# Antibody mutations against a Myxococcales response regulator

An arginine on one of the target's helices lies among loops from both chains of an antibody Fv, with hydrophobic side chains beside it. The target is a two-component response regulator from Myxococcales, possibly a single domain of it.

Target sequence: MTIRKVLLVDDEEDIRTVGHLSLKRVGGWQTVLAASGAEAVALAAAEKPDVILLDVMMPGMDGPTTFGQLRAQEATAHTPIIFMTAKIQKQEVARYLELGAAGVISKPFDPMTLPTEIRKLLPST

Starting antibody: VH: EVQLVQSGAEVKKPGESLKISCKGSGYTSTSLVIGWVRQMPGKGLEWMGMIVLANSITRYSPSFQGQVTISADKSITTAYLQWSSLKASDTAMYYCARDQMKNMAFFLDPWGQGTLVTVSS VL: DIVMTQTPLSSPVTLGQPASISCRSSQSVQIAPGLNILSWLQQRPGQPPRLLIYKASTRASGVPDRFSGSGAGTDFTLKISRVEAEDVGVYYCMQLLVVPFTFGGGTKVEIK

This is the structural model for those sequences.
Amino acid sequence: MTIRKVLLVDDEEDIRTVGHLSLKRVGGWQTVLAASGAEAVALAAAEKPDVILLDVMMPGMDGPTTFGQLRAQEATAHTPIIFMTAKIQKQEVARYLELGAAGVISKPFDPMTLPTEIRKLLPST
Amino acid sequence: EVQLVQSGAEVKKPGESLKISCKGSGYTSTSLVIGWVRQMPGKGLEWMGMIVLANSITRYSPSFQGQVTISADKSITTAYLQWSSLKASDTAMYYCARDQMKNMAFFLDPWGQGTLVTVSS
Amino acid sequence: DIVMTQTPLSSPVTLGQPASISCRSSQSVQIAPGLNILSWLQQRPGQPPRLLIYKASTRASGVPDRFSGSGAGTDFTLKISRVEAEDVGVYYCMQLLVVPFTFGGGTKVEIK
Repeated sequence: MTIRKVLLVDDEEDIRTVGHLSLKRVGGWQTVLAASGAEAVALAAAEKPDVILLDVMMPGMDGPTTFGQLRAQEATAHTPIIFMTAKIQKQEVARYLELGAAGVISKPFDPMTLPTEIRKLLPST
Repeated sequence: EVQLVQSGAEVKKPGESLKISCKGSGYTSTSLVIGWVRQMPGKGLEWMGMIVLANSITRYSPSFQGQVTISADKSITTAYLQWSSLKASDTAMYYCARDQMKNMAFFLDPWGQGTLVTVSS
Repeated sequence: DIVMTQTPLSSPVTLGQPASISCRSSQSVQIAPGLNILSWLQQRPGQPPRLLIYKASTRASGVPDRFSGSGAGTDFTLKISRVEAEDVGVYYCMQLLVVPFTFGGGTKVEIK
């Protein structure tokens, strides 16, 4: 697949800013930012990103709940979703993959290598 | 402490090939991104492109796309800039620099010492 | 491409007097409030470029406090409060937000 547009979902402004910088200048991708699960669901339908990076721990609607809503939307039902989490223990990662996530990326991430990690989790372009 | 060391000066003729190098010390290969910058004699700086050593993903300036090849060998923490057929207009100083992030901003630091390439008949 | 325009092209300065260099970008280099992906470089005669300022106003390690950067969005300034003999060289602004990354045309600072 060819990646042109990425949706980054994270409730922390600094993480959204650093991720935006990484994805745009290192990845060369258009980047859409969402500060909440609800915003992510709306923006994903409108913007139709090629991949969604989804924070697990968010106030209100968390990552797994947001994942379920994205899968229920026709426009995003098949969009690859990569969870972003500080909890990378084997059992936690297996749980996210069983949900149907394309992969898991640990937080904190390295802004210089984040696009590389995303490409490794997705089919080659 | 942390350094970029470039290969030595080159004197070449038009039509010859050339590969110059930029070796990093004190880095992990997974985090190193190298940019290449040209400075023609008496002129300013021009960004040519960059490479992420971890996966060899490159980004080129449109002005240099197809004119040079940027590559890397992450096992020795080295980036390369190469020409298949040099022109006299390639006469310039070529710098490498580490593209890095600190305090939520990207910048070029450190810089290599430069490689002077002279192309003349 | 983001065009970076520097003024003046040349700044002859009496030793100990201030110098001020302007850089204007054709598009905003601000990605968030207070976060401008704009660097200032110094190139002394016969030397590689050296980072002075990043994030528009943050001095790099080892850079004297007589160098200061300011500005946001599209309009930036580098100031040298008291020019010393070692400050002779060419100064460049550079944006590192949008590929291709681009430099200003340079400002030559020299002692008159």

All structures and binding changes here are computational predictions, not experimental observations. Residues are numbered sequentially along each chain. Each design is made from, and compared with, the best so far, called the parent sequence.

## Heavy-chain Ile57 to Tyr

Is predicted binding stronger or weaker with this mutation? Much stronger. In CDR-H2, isoleucine only grazes target Arg119, whereas tyrosine rests against target Val26 and hydrogen-bonds to its backbone. The longer reach and the hydroxyl probably make this position useful. Tyr57 is carried forward.

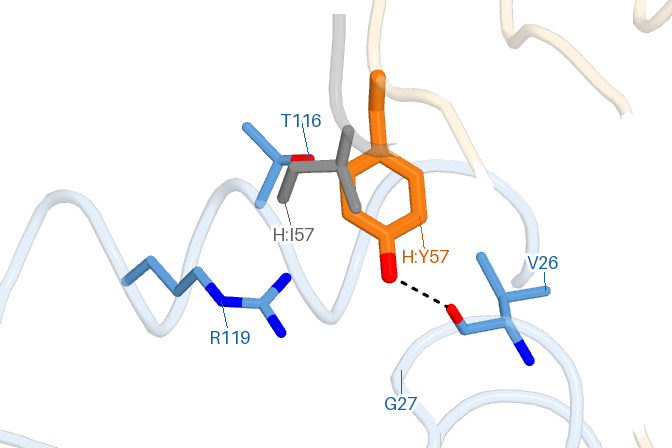
Heavy-chain Ile57 to Tyr, with the old side chain gray, the new one orange, and target Val26, Gly27, Thr116 and Arg119 blue. Here and below, any dashes link polar atoms that lie close in one sampled model; the discussion ignores those that don't recur across predictions.

## Heavy-chain Gln100 to Arg and light-chain Ile31 to Glu

How does this design compare with the parent sequence? It is predicted to fall far short, and is dropped. Gln100 in CDR-H3 only brushes target Met112, while Ile31 in CDR-L1 lies against target His20 and Leu21. The mutant cannot be placed reliably. A charge beside that leucine may be costly, but either mutation could be responsible.

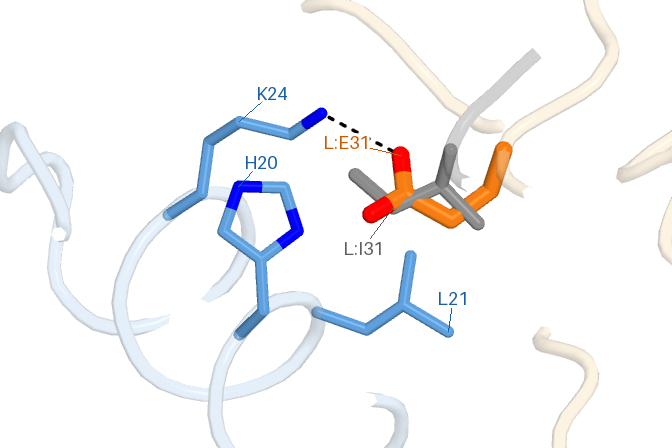
Light-chain Ile31 to Glu, with target His20, Leu21 and Lys24.

## Heavy-chain Asn55 to Asp and light-chain Phe101 to Leu

Is this pair a help, a hindrance or neither? A large predicted help. Asp55 in CDR-H2 keeps asparagine's packing and hydrogen bond with target Thr116, and its negative charge adds a salt bridge to target Arg119. Leu101 in CDR-L3 meets target Arg25, as phenylalanine does.

Other contacts shift too: heavy-chain Tyr57 and Arg59 trade target Val26 for backbone hydrogen bonds to target Gly27 and Lys24, respectively, and heavy-chain Met101 reaches target Leu21. The salt bridge is a plausible contributor, but neither mutation is tested alone. Both are kept.

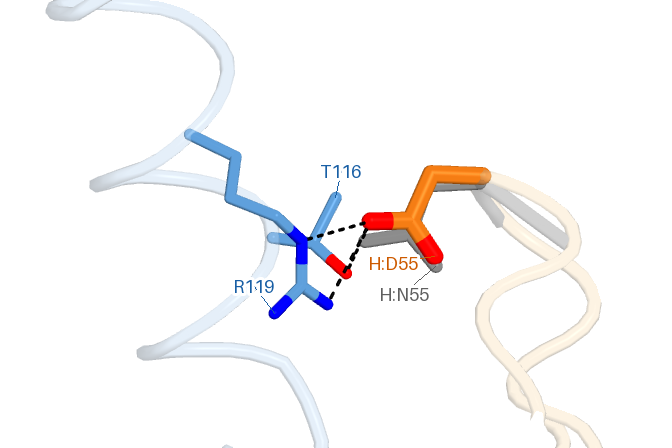
Heavy-chain Asn55 to Asp, with target Thr116 and Arg119 and the old binder overlaid on the new pose.

## Heavy-chain Asp99 to Val and Met104 to His

Would this design bind more weakly or more strongly? Far more weakly, the prediction says. In the parent's CDR-H3, Asp99 forms a salt bridge with target Arg25 and touches target Met112, while Met104 lies along target Asp14, Thr17 and Val18. Valine has no charge and histidine is less flexible than methionine, but no dependable structure emerges and their effects cannot be separated. Neither is kept.

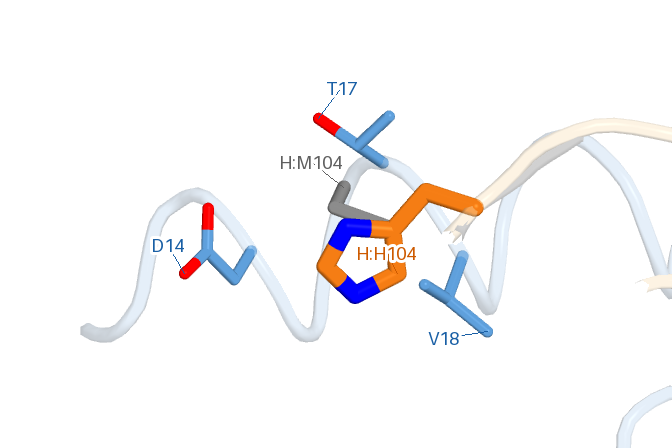
Heavy-chain Met104 to His, with target Asp14, Thr17 and Val18.

## Light-chain Val99 to Ala

Is this mutation bad news for binding? No, the computed effect is about neutral. Either side chain at this CDR-L3 position only skims target Arg25, so trimming it presumably sacrifices little. The parent sequence keeps valine.

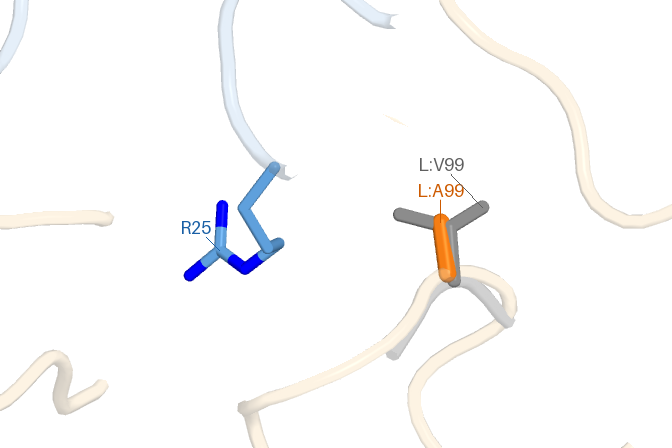
Light-chain Val99 to Ala, with target Arg25.

## Heavy-chain Asp55 to Gly and Asp99 to Leu

Which word fits this design's predicted binding, stronger or weaker? Weaker, by a wide margin. The mutations remove the carboxylates that pair with target Arg119 and Arg25. Losing both salt bridges is a likely cause, although the mutant's placement is too uncertain to inspect. Both aspartates stay.

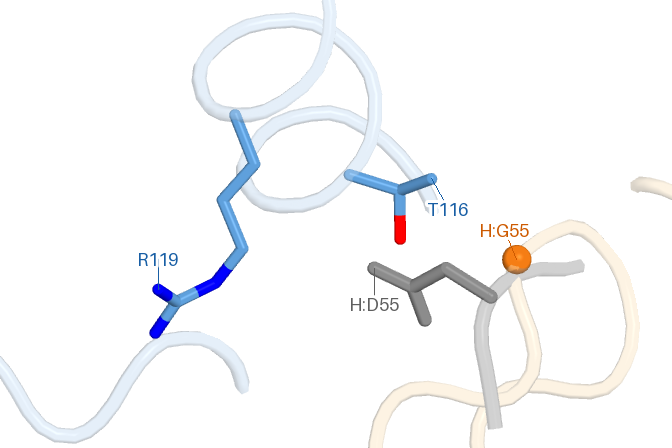
Heavy-chain Asp55 to Gly, with target Thr116 and Arg119.

## Heavy-chain Met104 to Arg and Phe107 to Tyr

How does this CDR-H3 pair measure up? It is predicted to match the parent sequence, which stands. Arg104 forms a salt bridge with target Asp14 and still touches Val18, but gives up methionine's packing against target Asp14 and Thr17. The gain and loss may cancel. Neither aromatic residue at heavy-chain position 107 makes a lasting target contact.

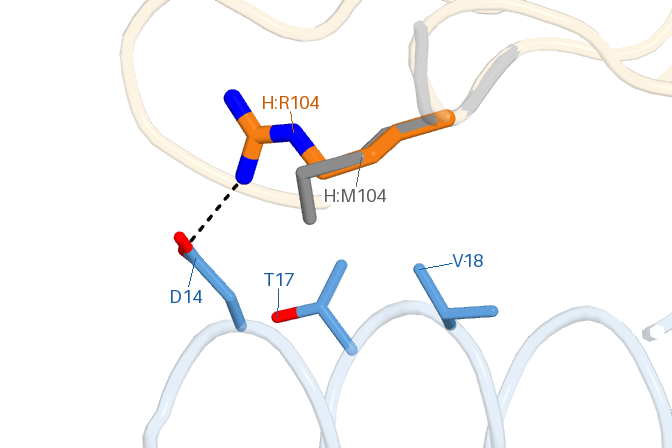
Heavy-chain Met104 to Arg, with target Asp14, Thr17 and Val18.

## Light-chain Leu97 to Glu

Would glutamate here weaken or strengthen binding? Probably neither; the predictions are roughly equal. This CDR-L3 leucine makes only glancing contact with target Leu21 and Arg25, while glutamate gains a salt bridge to target Lys24. However, light-chain Ile31 loses its contact with target His20, and light-chain Ile37 with target Leu21, perhaps offsetting the gain. Leucine stays.

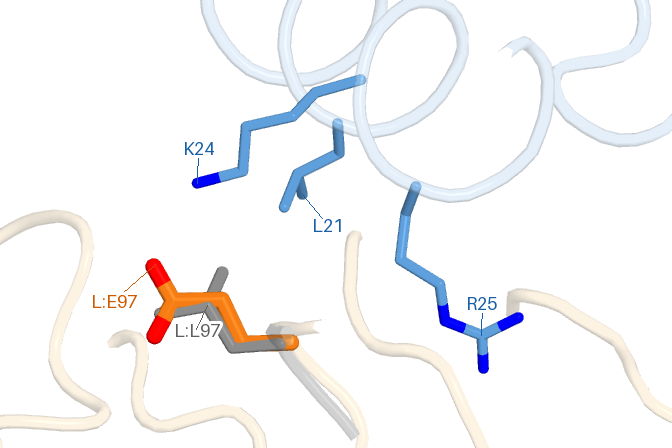
Light-chain Leu97 to Glu, with target Leu21, Lys24 and Arg25.

## Heavy-chain Phe106 to Tyr

Is an added hydroxyl bad news? Yes, predicted binding suffers. This CDR-H3 ring nestles among target Leu21, Arg25, Val26 and Met112. Tyrosine retains those contacts and adds hydrogen bonds to the backbone of target Leu21 and Ser22, so contacts alone do not explain the loss. Burying the hydroxyl may cost more than its bonds repay. Phenylalanine stays.

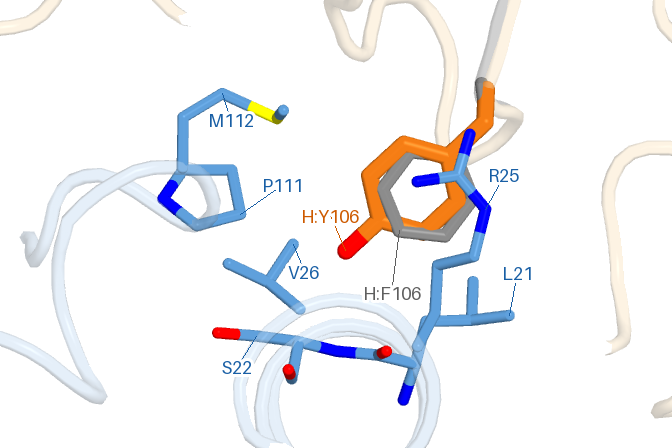
Heavy-chain Phe106 to Tyr, with target Leu21, Ser22, Arg25, Val26, Pro111 and Met112.

## Heavy-chain Asp99 to Ser

Does serine help, hinder or do neither? It greatly hinders predicted binding, and is discarded. Serine hydrogen-bonds to target Arg25, but the salt bridge and the contact with target Met112 disappear. A small neutral partner seems a poor substitute for a carboxylate here.

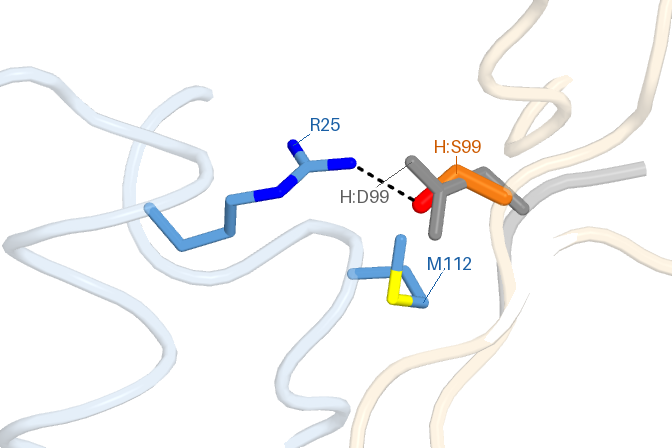
Heavy-chain Asp99 to Ser, with target Arg25 and Met112.

## Light-chain Ile31 to Tyr

Is modelled binding stronger or weaker with tyrosine? Stronger. It preserves isoleucine's packing against target His20 and Leu21, extends to Thr17 and hydrogen-bonds to His20, although light-chain Ile37 loses touch with target Leu21. A broad ring with a polar tip appears to suit this partly polar helix face. Tyr31 joins the parent sequence.

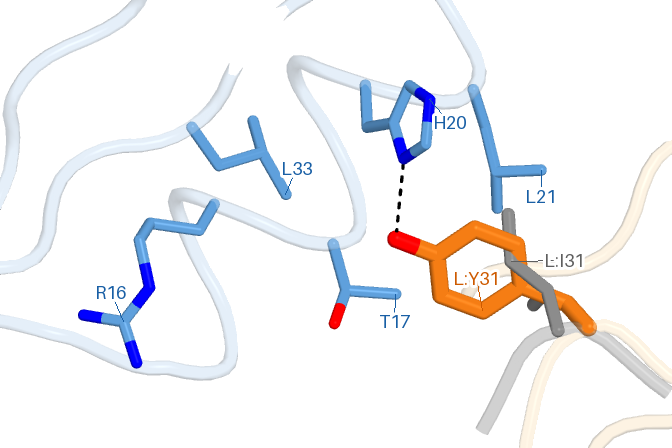
Light-chain Ile31 to Tyr, with target Thr17, His20 and Leu21.

## Heavy-chain Asp99 to Ile

How does isoleucine fare against the parent sequence? It is predicted to do far worse, and is dropped. The modelling settles on no trustworthy complex. A branched hydrocarbon cannot replace aspartate's salt bridge, so the charge of target Arg25 would probably go unpaired.

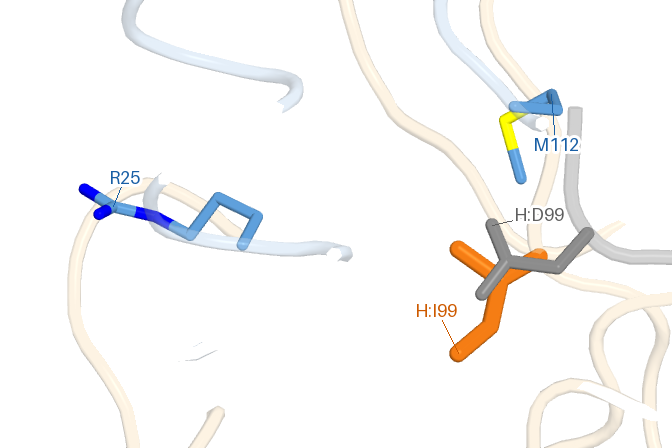
Heavy-chain Asp99 to Ile, with target Arg25 and Met112.

## Heavy-chain Tyr57 to Leu and light-chain Tyr31 to Ile

What is the verdict on replacing both tyrosines? A large hindrance to predicted binding. Leu57 still meets target Arg119 but loses the packing and backbone hydrogen bond at target Gly27. Ile31 gives up target Thr17 and the hydrogen bond to target His20. Undoing the earlier light-chain gain probably explains part of the decline, and the heavy-chain mutation may add to it. Both tyrosines stay.

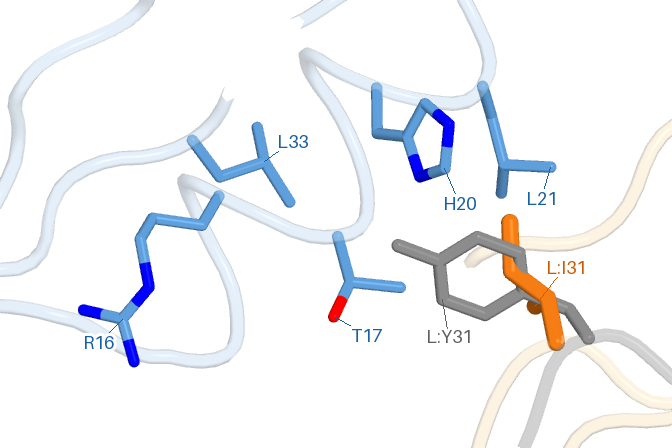
Light-chain Tyr31 to Ile, with target Thr17, His20 and Leu21.

## Heavy-chain Phe106 to Tyr, with light-chain Tyr31 present

Would this mutation weaken or strengthen binding in the updated parent sequence? The prediction is again weaker. Tyrosine keeps phenylalanine's contacts and bonds to the backbone of target Leu21 and Ser22, as before. The repeat supports the idea that this largely hydrophobic pocket disfavors a hydroxyl. The mutation is set aside.

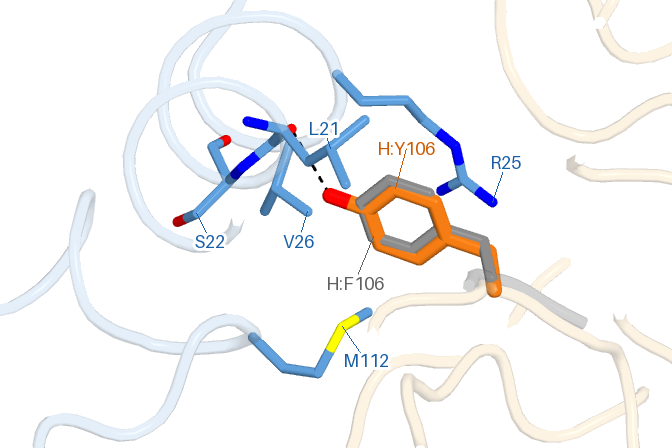
Heavy-chain Phe106 to Tyr, with target Leu21, Ser22, Arg25, Val26 and Met112.

## Heavy-chain Val52 to Phe

Is a larger side chain bad news here? Yes, computed binding falls sharply. This CDR-H2 valine lightly touches target Val26, Met112 and Thr116. Phenylalanine presses against target Val26, and heavy-chain Met101 gains contact with target Met112. However, heavy-chain Tyr57 loses its packing against target Gly27, and heavy-chain Arg59 its bond to the backbone of target Lys24. The ring may crowd its neighbors out of position. Valine stays.

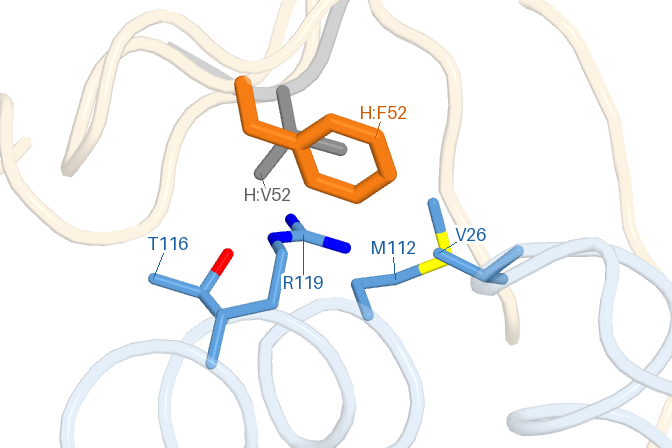
Heavy-chain Val52 to Phe, with target Val26, Met112, Thr116 and Arg119.

## Heavy-chain Thr30 to His

Is histidine a help or a hindrance? Neither, by prediction. Both residues at this CDR-H1 position scarcely reach target Thr113, suggesting that it is too peripheral for the swap to matter. The parent sequence is unchanged.

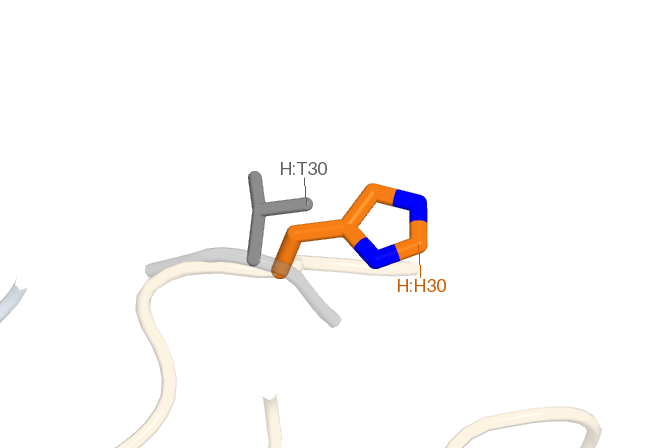
Heavy-chain Thr30 to His, with no target residue near enough to show.

## Heavy-chain Asp55 to Ser and Tyr57 to Asn

Is expected binding stronger or weaker with this pair? Weaker. Ser55 maintains the packing and hydrogen bond with target Thr116 but lacks the salt bridge to target Arg119. Asn57 touches and hydrogen-bonds to that arginine but loses target Gly27. The new neutral bond apparently cannot cover the losses, though each mutation's share is unknown. Neither is kept.

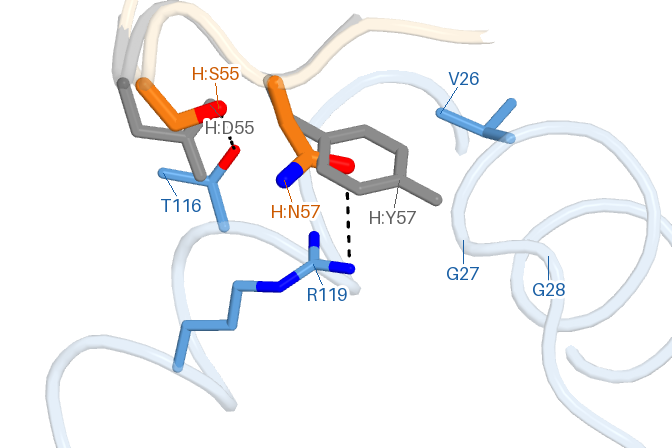
Heavy-chain Asp55 to Ser and Tyr57 to Asn, with target Gly27, Thr116 and Arg119.

## The best design and what the predictions favor

The best design combines heavy-chain Asp55 and Tyr57 with light-chain Tyr31 and Leu101. It is predicted to bind far better than the starting antibody, with a confidently modelled interface.

Final antibody: VH: EVQLVQSGAEVKKPGESLKISCKGSGYTSTSLVIGWVRQMPGKGLEWMGMIVLADSYTRYSPSFQGQVTISADKSITTAYLQWSSLKASDTAMYYCARDQMKNMAFFLDPWGQGTLVTVSS VL: DIVMTQTPLSSPVTLGQPASISCRSSQSVQYAPGLNILSWLQQRPGQPPRLLIYKASTRASGVPDRFSGSGAGTDFTLKISRVEAEDVGVYYCMQLLVVPLTFGGGTKVEIK

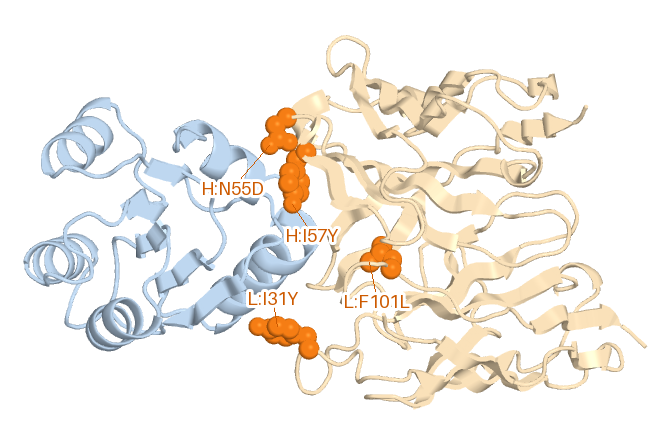
The whole final complex, with the target pale blue, the antibody pale orange and side chains that differ from the start as orange spheres.

Most clearly, the predictions favor an acidic partner for target Arg25. Every design that replaces heavy-chain Asp99 fares far worse. Heavy-chain Arg59, light-chain Leu101 and the backbone of light-chain Leu96 also engage that arginine.

The neighboring hydrophobic surface, including target Leu21, Val26 and Met112, favors phenylalanine over tyrosine at heavy-chain position 106, with heavy-chain Val33 and Met101 packing alongside. Tyrosine is favored at heavy-chain position 57, reaching the backbone of target Gly27, and at light-chain position 31, against target His20. Aspartate at heavy-chain position 55 appears to suit target Thr116 and Arg119, though it is never tested alone.

Heavy-chain positions 30, 104 and 107 and light-chain positions 97 and 99 tolerate the mutations in the neutral designs, but even new salt bridges to target Asp14 or Lys24 bring no predicted gain. The predictions advise against removing the charge of heavy-chain Asp99, adding a hydroxyl to heavy-chain Phe106, putting a bulky ring at heavy-chain position 52, or trading the two interface tyrosines for aliphatic side chains.